Designing a minibinder for a nuclear transport factor 2 family protein

The target is a nuclear transport factor 2 family protein from Frankiaceae.

Target sequence: MAVFHSAATAAAGTGTDQLVHRLLAAVGGGNWDELSEILHPEFTITEPRSLPWGGVHIGIGSYITLMTAIVGMFDLDFRTEWLLRQGDRMILRATVTFTDRATGNNVAMPTVELFTISGGLLRASEVYFADTAALLALLPSAG

Starting binder: MNKKKKKEAREAYEELLELAKKWYNSGGKTPFSEADIKFLKYLHPYFGDEDDEDLEKLIKKLSE

Structure prediction before any mutation:
């Protein structure tokens, strides 16, 4: 069952140039078993600090827990626009749409992820959403 | 949040809670990051049982 929609389909292939495409395909498809072939065991993802899940999440298990929680709160549409590589760094530019399915309320915004490659695997990701305030406004109130 | 989405968020809450318990019982030696703590505390009002005294003690300890 798909975890989120991604407009970019990872190409079948080898080498480190394909790691981000493979990650998006694996996460979007819910193929968690594949992540050990894509992510470094100490992989970190840094999310914007203003979000309820903001900060640094360490390890593949933490990453899976984080992604599971986010898609439990939202439907995601993640449309890749371009991907650039310079050495051991990669930059993903995408548009993400967050939707509350019960209300149909949504917000779409540009996002950038900066990745670091180490040992042939993705070692780190830093996530930047263009408008975290708009995303926060979409979140349900704790009451 | 529809039933499937709510179930997935509850499952993530329970996983975060298990990581927090392991961290607490190890004296802080197993992995449980500041971001994990923050997210668990955010989800706790939605999924936690306030009548569970051991759980509430753990949540309070995480705030220290």
């Amino acid at each position: 069952m798909a975890v989120f929609h991604s407009a970019a389909t990872a190409a079948a292939g080898t080498g480190t140039d394909q790691l981000v495409h493979r990650l998006l395909a694996a996460v979007g498809g819910g193929n968690w078993d594949e992540l050990s072939e894509i992510l470094h065991p100490e992989f970190t993802i840094t999310e914007p600090r203003s979000l309820p899940w903001g900060g640094v999440h360490i390890g593949i298990g933490s990453y899976i827990t984080l992604m599971t929680a986010i898609v439990g709160m939202f439907d995601l549409d993640f449309r890749t626009e371009w991907l650039l590589r310079q050495g051991d760094r990669m930059i993903l530019r995408a548009t993400v749409t967050f939707t509350d399915r019960a209300t149909g309320n949504n917000v779409a915004m540009p996002t950038v992820e900066l990745f670091t490659i180490s040992g042939g695997l993705l070692r780190a990701s830093e996530v930047y959403f263009a408008d975290t305030a708009a995303l926060l406004a979409l979140l349900p109130s704790a009451g | 949040m529809n039933k499937k989405k709510k179930k997935e968020a509850r499952e993530a809450y329970e996983e975060l809670l298990e990581l927090a318990k392991k961290w607490y019982n190890s004296g802080g030696k197993t992995p449980f990051s500041e971001a994990d703590i923050k997210f668990l505390k955010y989800l706790h009002p939605y999924f936690g049982d306030e009548d569970d005294e051991d759980l509430e003690k753990l949540i309070k300890k995480l705030s220290e």

All structures and binding outcomes here are computed predictions, and none has been measured in an experiment.

Q: How does the binder mutant Ser33Thr compare with the starting design?

A: It is a better predicted binder and becomes the current lead. The starting design has no reliable placement on the target, whereas the new loop threonine hydrogen-bonds to the backbone of target Val56 and rests against target Val56 and Ile58. Threonine keeps serine's hydroxyl and adds a methyl group, which plausibly suits this nonpolar stretch of strand.

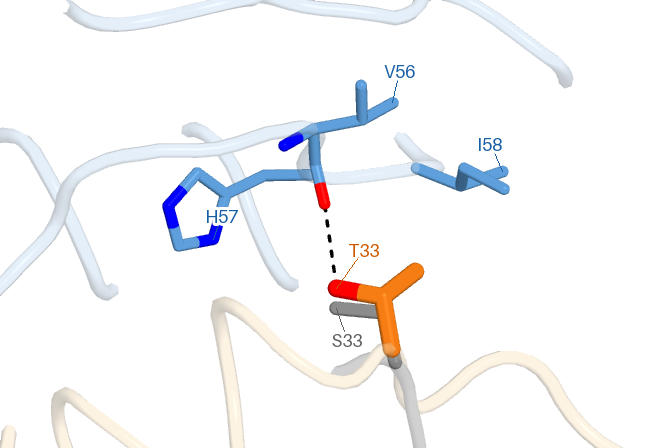
Ser33Thr beside target Val56, His57 and Ile58, with the old side chain in gray, the new one in orange and target residues in blue. These views use one predicted model apiece and draw its polar contacts as dashes; a bond that most other predictions lack is treated as absent in the text.

Q: What does Ala12Lys, in the binder's first helix, do to the current lead?

A: This mutant ranks far worse and is dropped. The alanine sits against Thr68 and Ala69 of a target helix, and with lysine the binder has no dependable pose. Two closely fitted helices probably leave little room for a long, charged side chain.

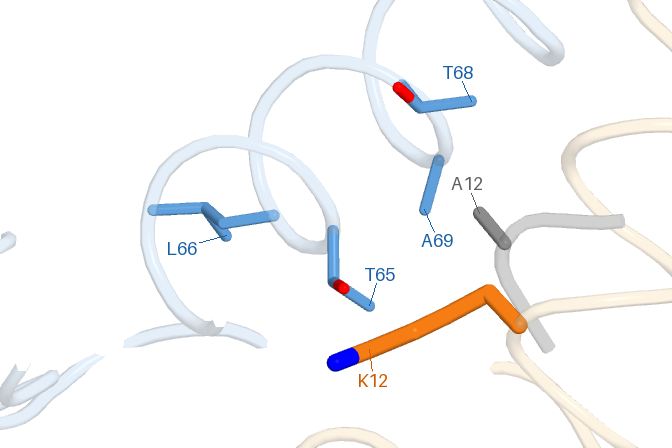
Ala12Lys near target Thr65, Leu66, Thr68 and Ala69.

Q: What follows from Lys5Met/Phe39Leu?

A: The mutant is expected to be a much stronger binder, and both swaps enter the current lead. In the binder's opening loop, Lys5 touches target Gly72, hydrogen-bonds to the backbone of target Phe74 and forms a salt bridge with target Asp75, while Met5 only grazes target Gly72 and Met73. In the second helix, Phe39 contacts target Trp53, Leu66, Ala69 and Met73, and the smaller leucine keeps Trp53 and Ala69.

The pose also shifts. Binder Lys6 gains hydrogen bonds to the backbone of target Val71 and Gly72, while binder Pro31, Thr33 and Lys38 each give up a contact along the target's Gly54 to Ile58 stretch. The binder may simply seat better, but this mutant cannot divide the credit between its swaps.

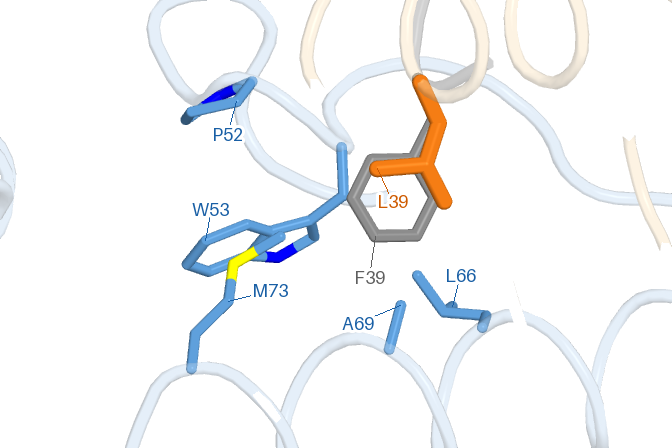
Phe39Leu among target Pro52, Trp53, Leu66, Ala69 and Met73.

Q: How does Glu8Thr/Ala12Gln fare?

A: It is a far poorer predicted binder, with no trustworthy pose, and is discarded. In the current lead, binder Glu8 lies against target Thr68 and Val71, and binder Ala12 against target Thr68 and Ala69. Glutamine may crowd position 12 as lysine seems to, though shortening residue 8 could also contribute.

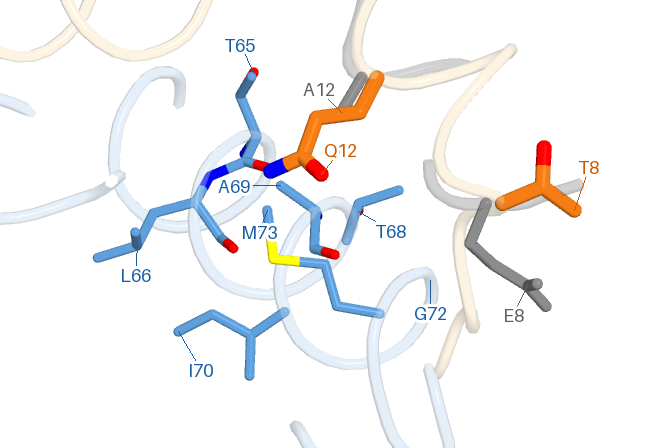
Glu8Thr/Ala12Gln laid onto the earlier pose, near target Thr68, Ala69 and Gly72.

Q: What is the effect of Lys6Arg/Ala12Ile?

A: The pair is expected to reduce affinity sharply, so the current lead stays. Binder Lys6 hydrogen-bonds to the backbone of target Val71 and Gly72 and pairs with target Asp75, despite lying against the like-charged target Arg101. The mutant cannot be placed reliably. Arginine keeps the charge but has a broader tip, and isoleucine adds bulk where binder Ala12 meets the target helix. Either could be responsible.

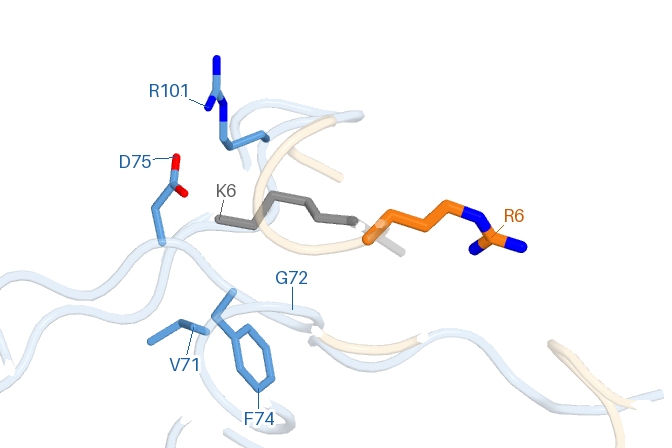
Lys6Arg laid onto the earlier pose, near target Val71, Gly72, Asp75 and Arg101.

Q: Where does Glu11Ile/Lys38Tyr rank?

A: It ranks far below the current lead and is set aside, its pose undefined. Binder Glu11 only brushes target Thr68, but binder Lys38 hydrogen-bonds to the backbone of target Arg49 and Leu51 and leans on target Pro52. A lysine's amino group can serve several backbone carbonyls at once, which tyrosine cannot readily do. That makes position 38 the likelier cause, although this pair does not settle it.

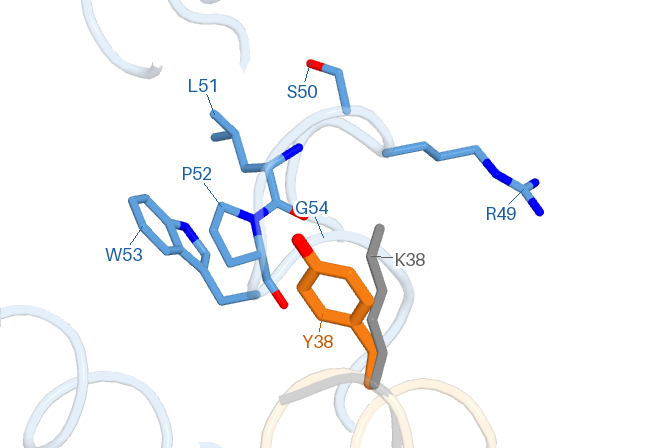
Lys38Tyr laid onto the earlier pose, beside the target loop from Arg49 to Gly54.

Q: What happens with Met5Val/Lys6Pro?

A: The combination is computed to be strongly unfavorable and is not kept. Valine at binder position 5 makes only glancing contact, much as methionine does. Proline at position 6 still touches target Arg101, but the hydrogen bonds to target Val71 and Gly72 and the salt bridge to target Asp75 disappear. Binder Leu43 gains target Met73, while binder Glu8 and Glu15 lose target Val71 and Thr65, respectively. Proline has neither a charge nor a backbone NH, so it is the more obvious suspect.

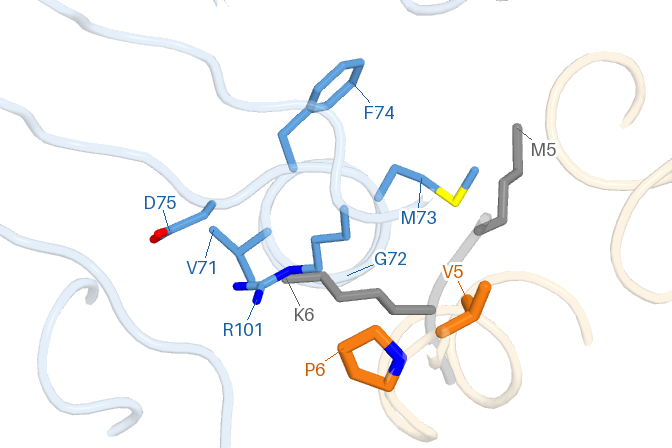
Met5Val/Lys6Pro near target Val71, Gly72, Met73, Asp75 and Arg101.

Q: And Lys4Phe, in the same binder loop?

A: It ranks about the same, and the current lead keeps its lysine. Both side chains rest against target Ala102. Trading a charge for an aromatic ring adds no new partner, which suggests that this position matters little.

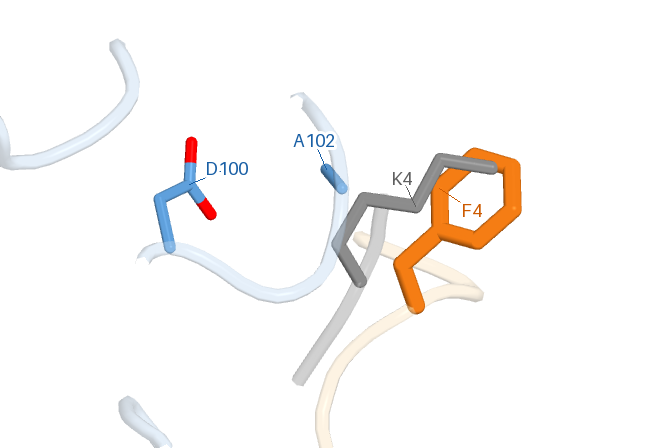
Lys4Phe near target Asp100 and Ala102.

Q: How does Lys6Pro/Ala12Lys compare?

A: This mutant is expected to be a much weaker binder and is rejected. No convincing pose remains. It removes the lysine that reaches target Val71, Gly72 and Asp75 and puts a long side chain against target Thr68 and Ala69. Ala12Lys has already been damaging alone, so the proline's share is unknown.

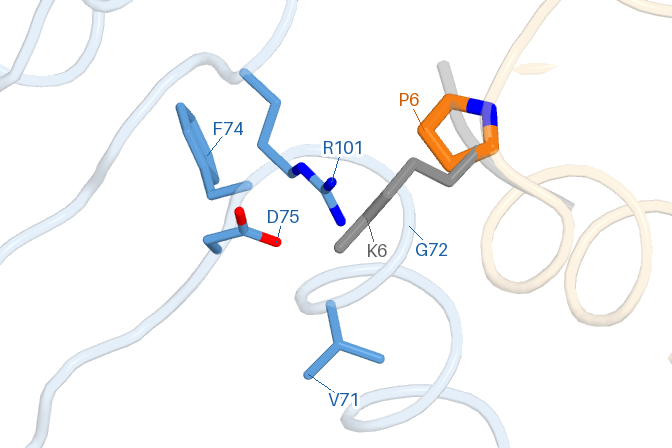
Lys6Pro laid onto the earlier pose, near target Val71, Gly72, Asp75 and Arg101.

Q: What does Lys38Tyr do by itself?

A: It ranks far worse and is not adopted. The binder again lacks a settled pose, so this swap is sufficient without Glu11Ile. The target loop at Arg49, Leu51 and Pro52 appears to need a slender hydrogen-bond donor, a role that a rigid ring fills poorly.

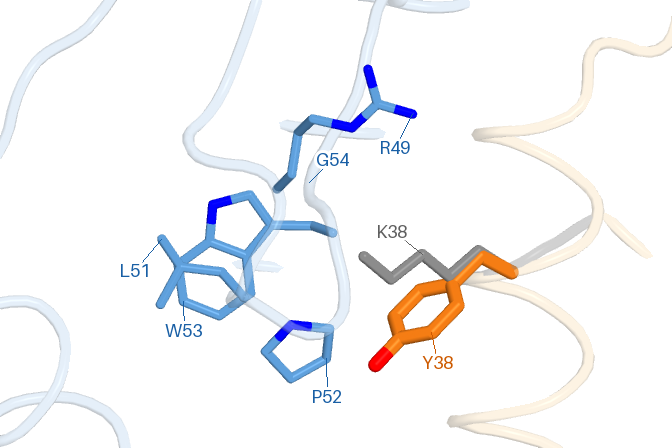
Lys38Tyr laid onto the earlier pose, near target Arg49, Leu51 and Pro52.

Q: What comes of Leu16Ala, in the binder's first helix?

A: The swap is expected to enhance affinity and joins the current lead. Leucine presses against target Thr65, which alanine only skims, and binder Glu15 also loses contact with that residue. The gains lie elsewhere: binder Leu39 reaches target Leu66, and binder Tyr42 and Tyr46 both hydrogen-bond to the backbone of target Pro140. Removing bulk from the first helix may let the second settle more closely.

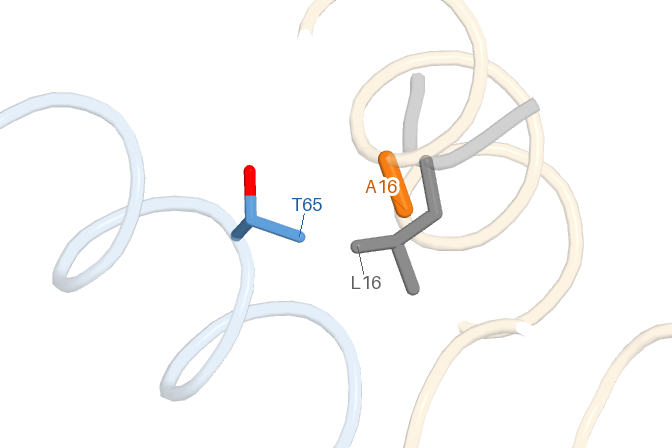
Leu16Ala beside target Thr65.

Q: How does Ala12Lys behave with Ala16 in place?

A: It is a far poorer predicted binder, and Ala12 stays. The alanine still meets target Thr68 and Ala69, and lysine again leaves the pose uncertain. Trimming the side chain one helical turn away apparently makes no room here.

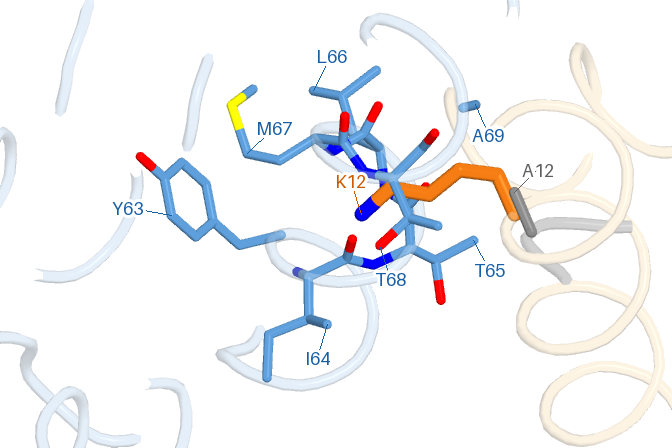
Ala12Lys laid onto the earlier pose, beside target residues Tyr63 to Ala69.

Q: What is the result of Lys6Glu/Leu43Phe?

A: The mutant ranks much worse and is dropped, with no reliable placement. Glutamate at binder position 6 might suit target Arg101, but it would repel target Asp75 and its side chain cannot donate hydrogen bonds to backbone carbonyls. Binder Leu43 only lightly touches target Ala69 and Met73, where phenylalanine could be too bulky. The two effects cannot be separated.

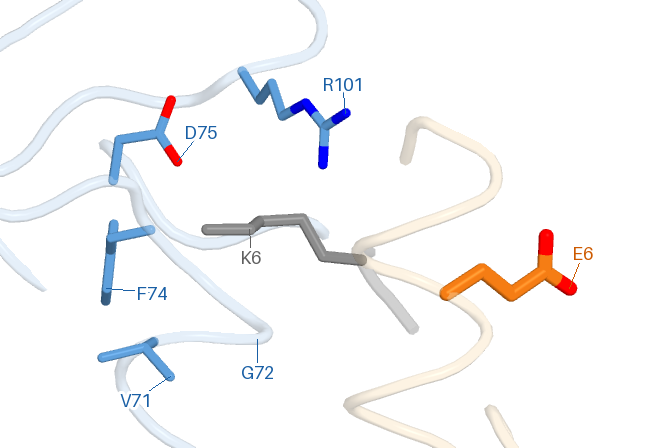
Lys6Glu laid onto the earlier pose, near target Val71, Gly72, Asp75 and Arg101.

Q: How about Met5Val/Pro45Tyr?

A: These swaps are computed to be highly unfavorable, and neither is kept. In the current lead, binder Met5 now lies against target Pro140, whereas valine loses it and just grazes target Arg101 and Ala102. At binder position 45, in the second helix, proline and tyrosine both contact target Ala142. Such modest contact changes do not explain so large a drop.

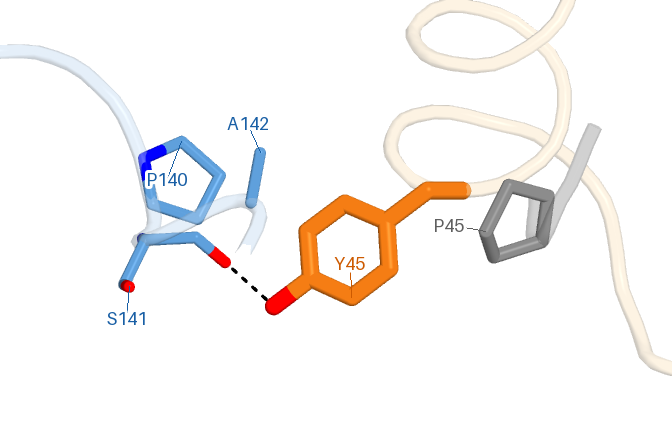
Pro45Tyr near target Pro140, Ser141 and Ala142.

Q: What does the charge reversal Lys38Glu do?

A: It is expected to weaken binding greatly, so the lysine remains. Glutamate makes no lasting contact with the target, giving up the hydrogen bonds to target Arg49 and Leu51 and the contact with target Pro52. Binder Leu39 also loses target Trp53 and Leu66, and binder Tyr42 loses its bond to target Pro140. Although a target arginine is nearby, the lysine's partners are backbone atoms, which probably favor a positive donor over an acid.

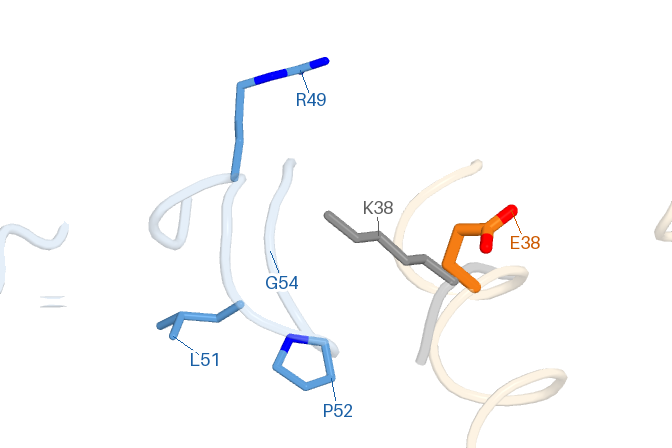
Lys38Glu near target Arg49, Leu51, Pro52 and Gly54.

Q: How does Lys4Asn fare?

A: Predicted binding is essentially unchanged, and the swap is not carried forward. Binder Lys4 has no persistent target contact in the current lead. Asparagine touches target Ala102, while binder Tyr42 loses its hydrogen bond to target Pro140. As with phenylalanine, position 4 appears tolerant.

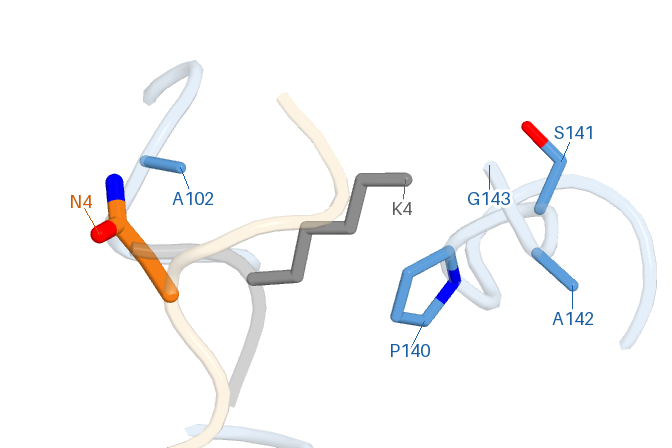
Lys4Asn near target Ala102 and Pro140 to Gly143.

Q: What happens when Leu39Phe restores the starting residue?

A: The mutant is a far poorer predicted binder, and leucine is retained. Phenylalanine keeps target Trp53, Leu66 and Ala69 and adds target Pro52 and Met73. However, binder Lys6 loses its hydrogen bond to target Val71 and its salt bridge to target Asp75, and binder Tyr42 loses target Met73. The larger ring seems to gain local contact at the expense of the overall fit. This isolates leucine's advantage in the current lead and suggests that it contributed to the gain from Lys5Met/Phe39Leu.

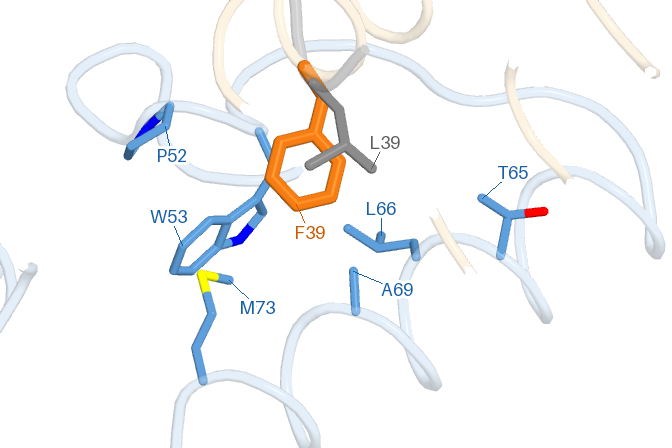
Leu39Phe among target Pro52, Trp53, Leu66, Ala69 and Met73.

The best design is Lys5Met/Leu16Ala/Ser33Thr/Phe39Leu. It ranks far better than the start and has a confidently predicted interface.

Final binder: MNKKMKKEAREAYEEALELAKKWYNSGGKTPFTEADIKLLKYLHPYFGDEDDEDLEKLIKKLSE

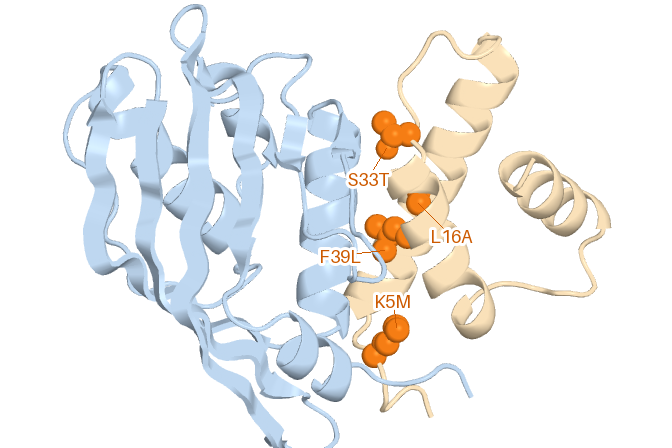
The whole final complex, with the target in pale blue, the binder in pale orange and the side chains that differ from the start as orange spheres.

For this target, the predictions favor two lysine anchors with modestly sized side chains between them. Binder Lys38 hydrogen-bonds to the backbone of target Arg49 and Leu51. Binder Lys6 engages target Val71, Gly72 and Asp75, though it is only ever swapped alongside another residue, so the case for it is less direct. Against the target helix, the predictions favor alanine at binder positions 12 and 16, and leucine at 39, where it meets target Trp53, Leu66 and Ala69. Threonine at binder position 33 suits target Val56 and Ile58.

Other contacts are present but untested individually. Binder Asp36 hydrogen-bonds to target His57 and Ser62, and binder Met5, Tyr42, Pro45 and Tyr46 hold the target's tail from Pro140 to Ala142, the tyrosines through hydrogen bonds to its backbone. Binder position 4 accepts lysine, phenylalanine or asparagine.

The predictions argue against larger residues at binder position 12, an acid or aromatic ring at 38, phenylalanine at 39 and, more tentatively, replacing Lys6. A side chain that touches more of this target is not necessarily favored, since smaller ones at 16 and 39 appear to let the rest of the binder fit better.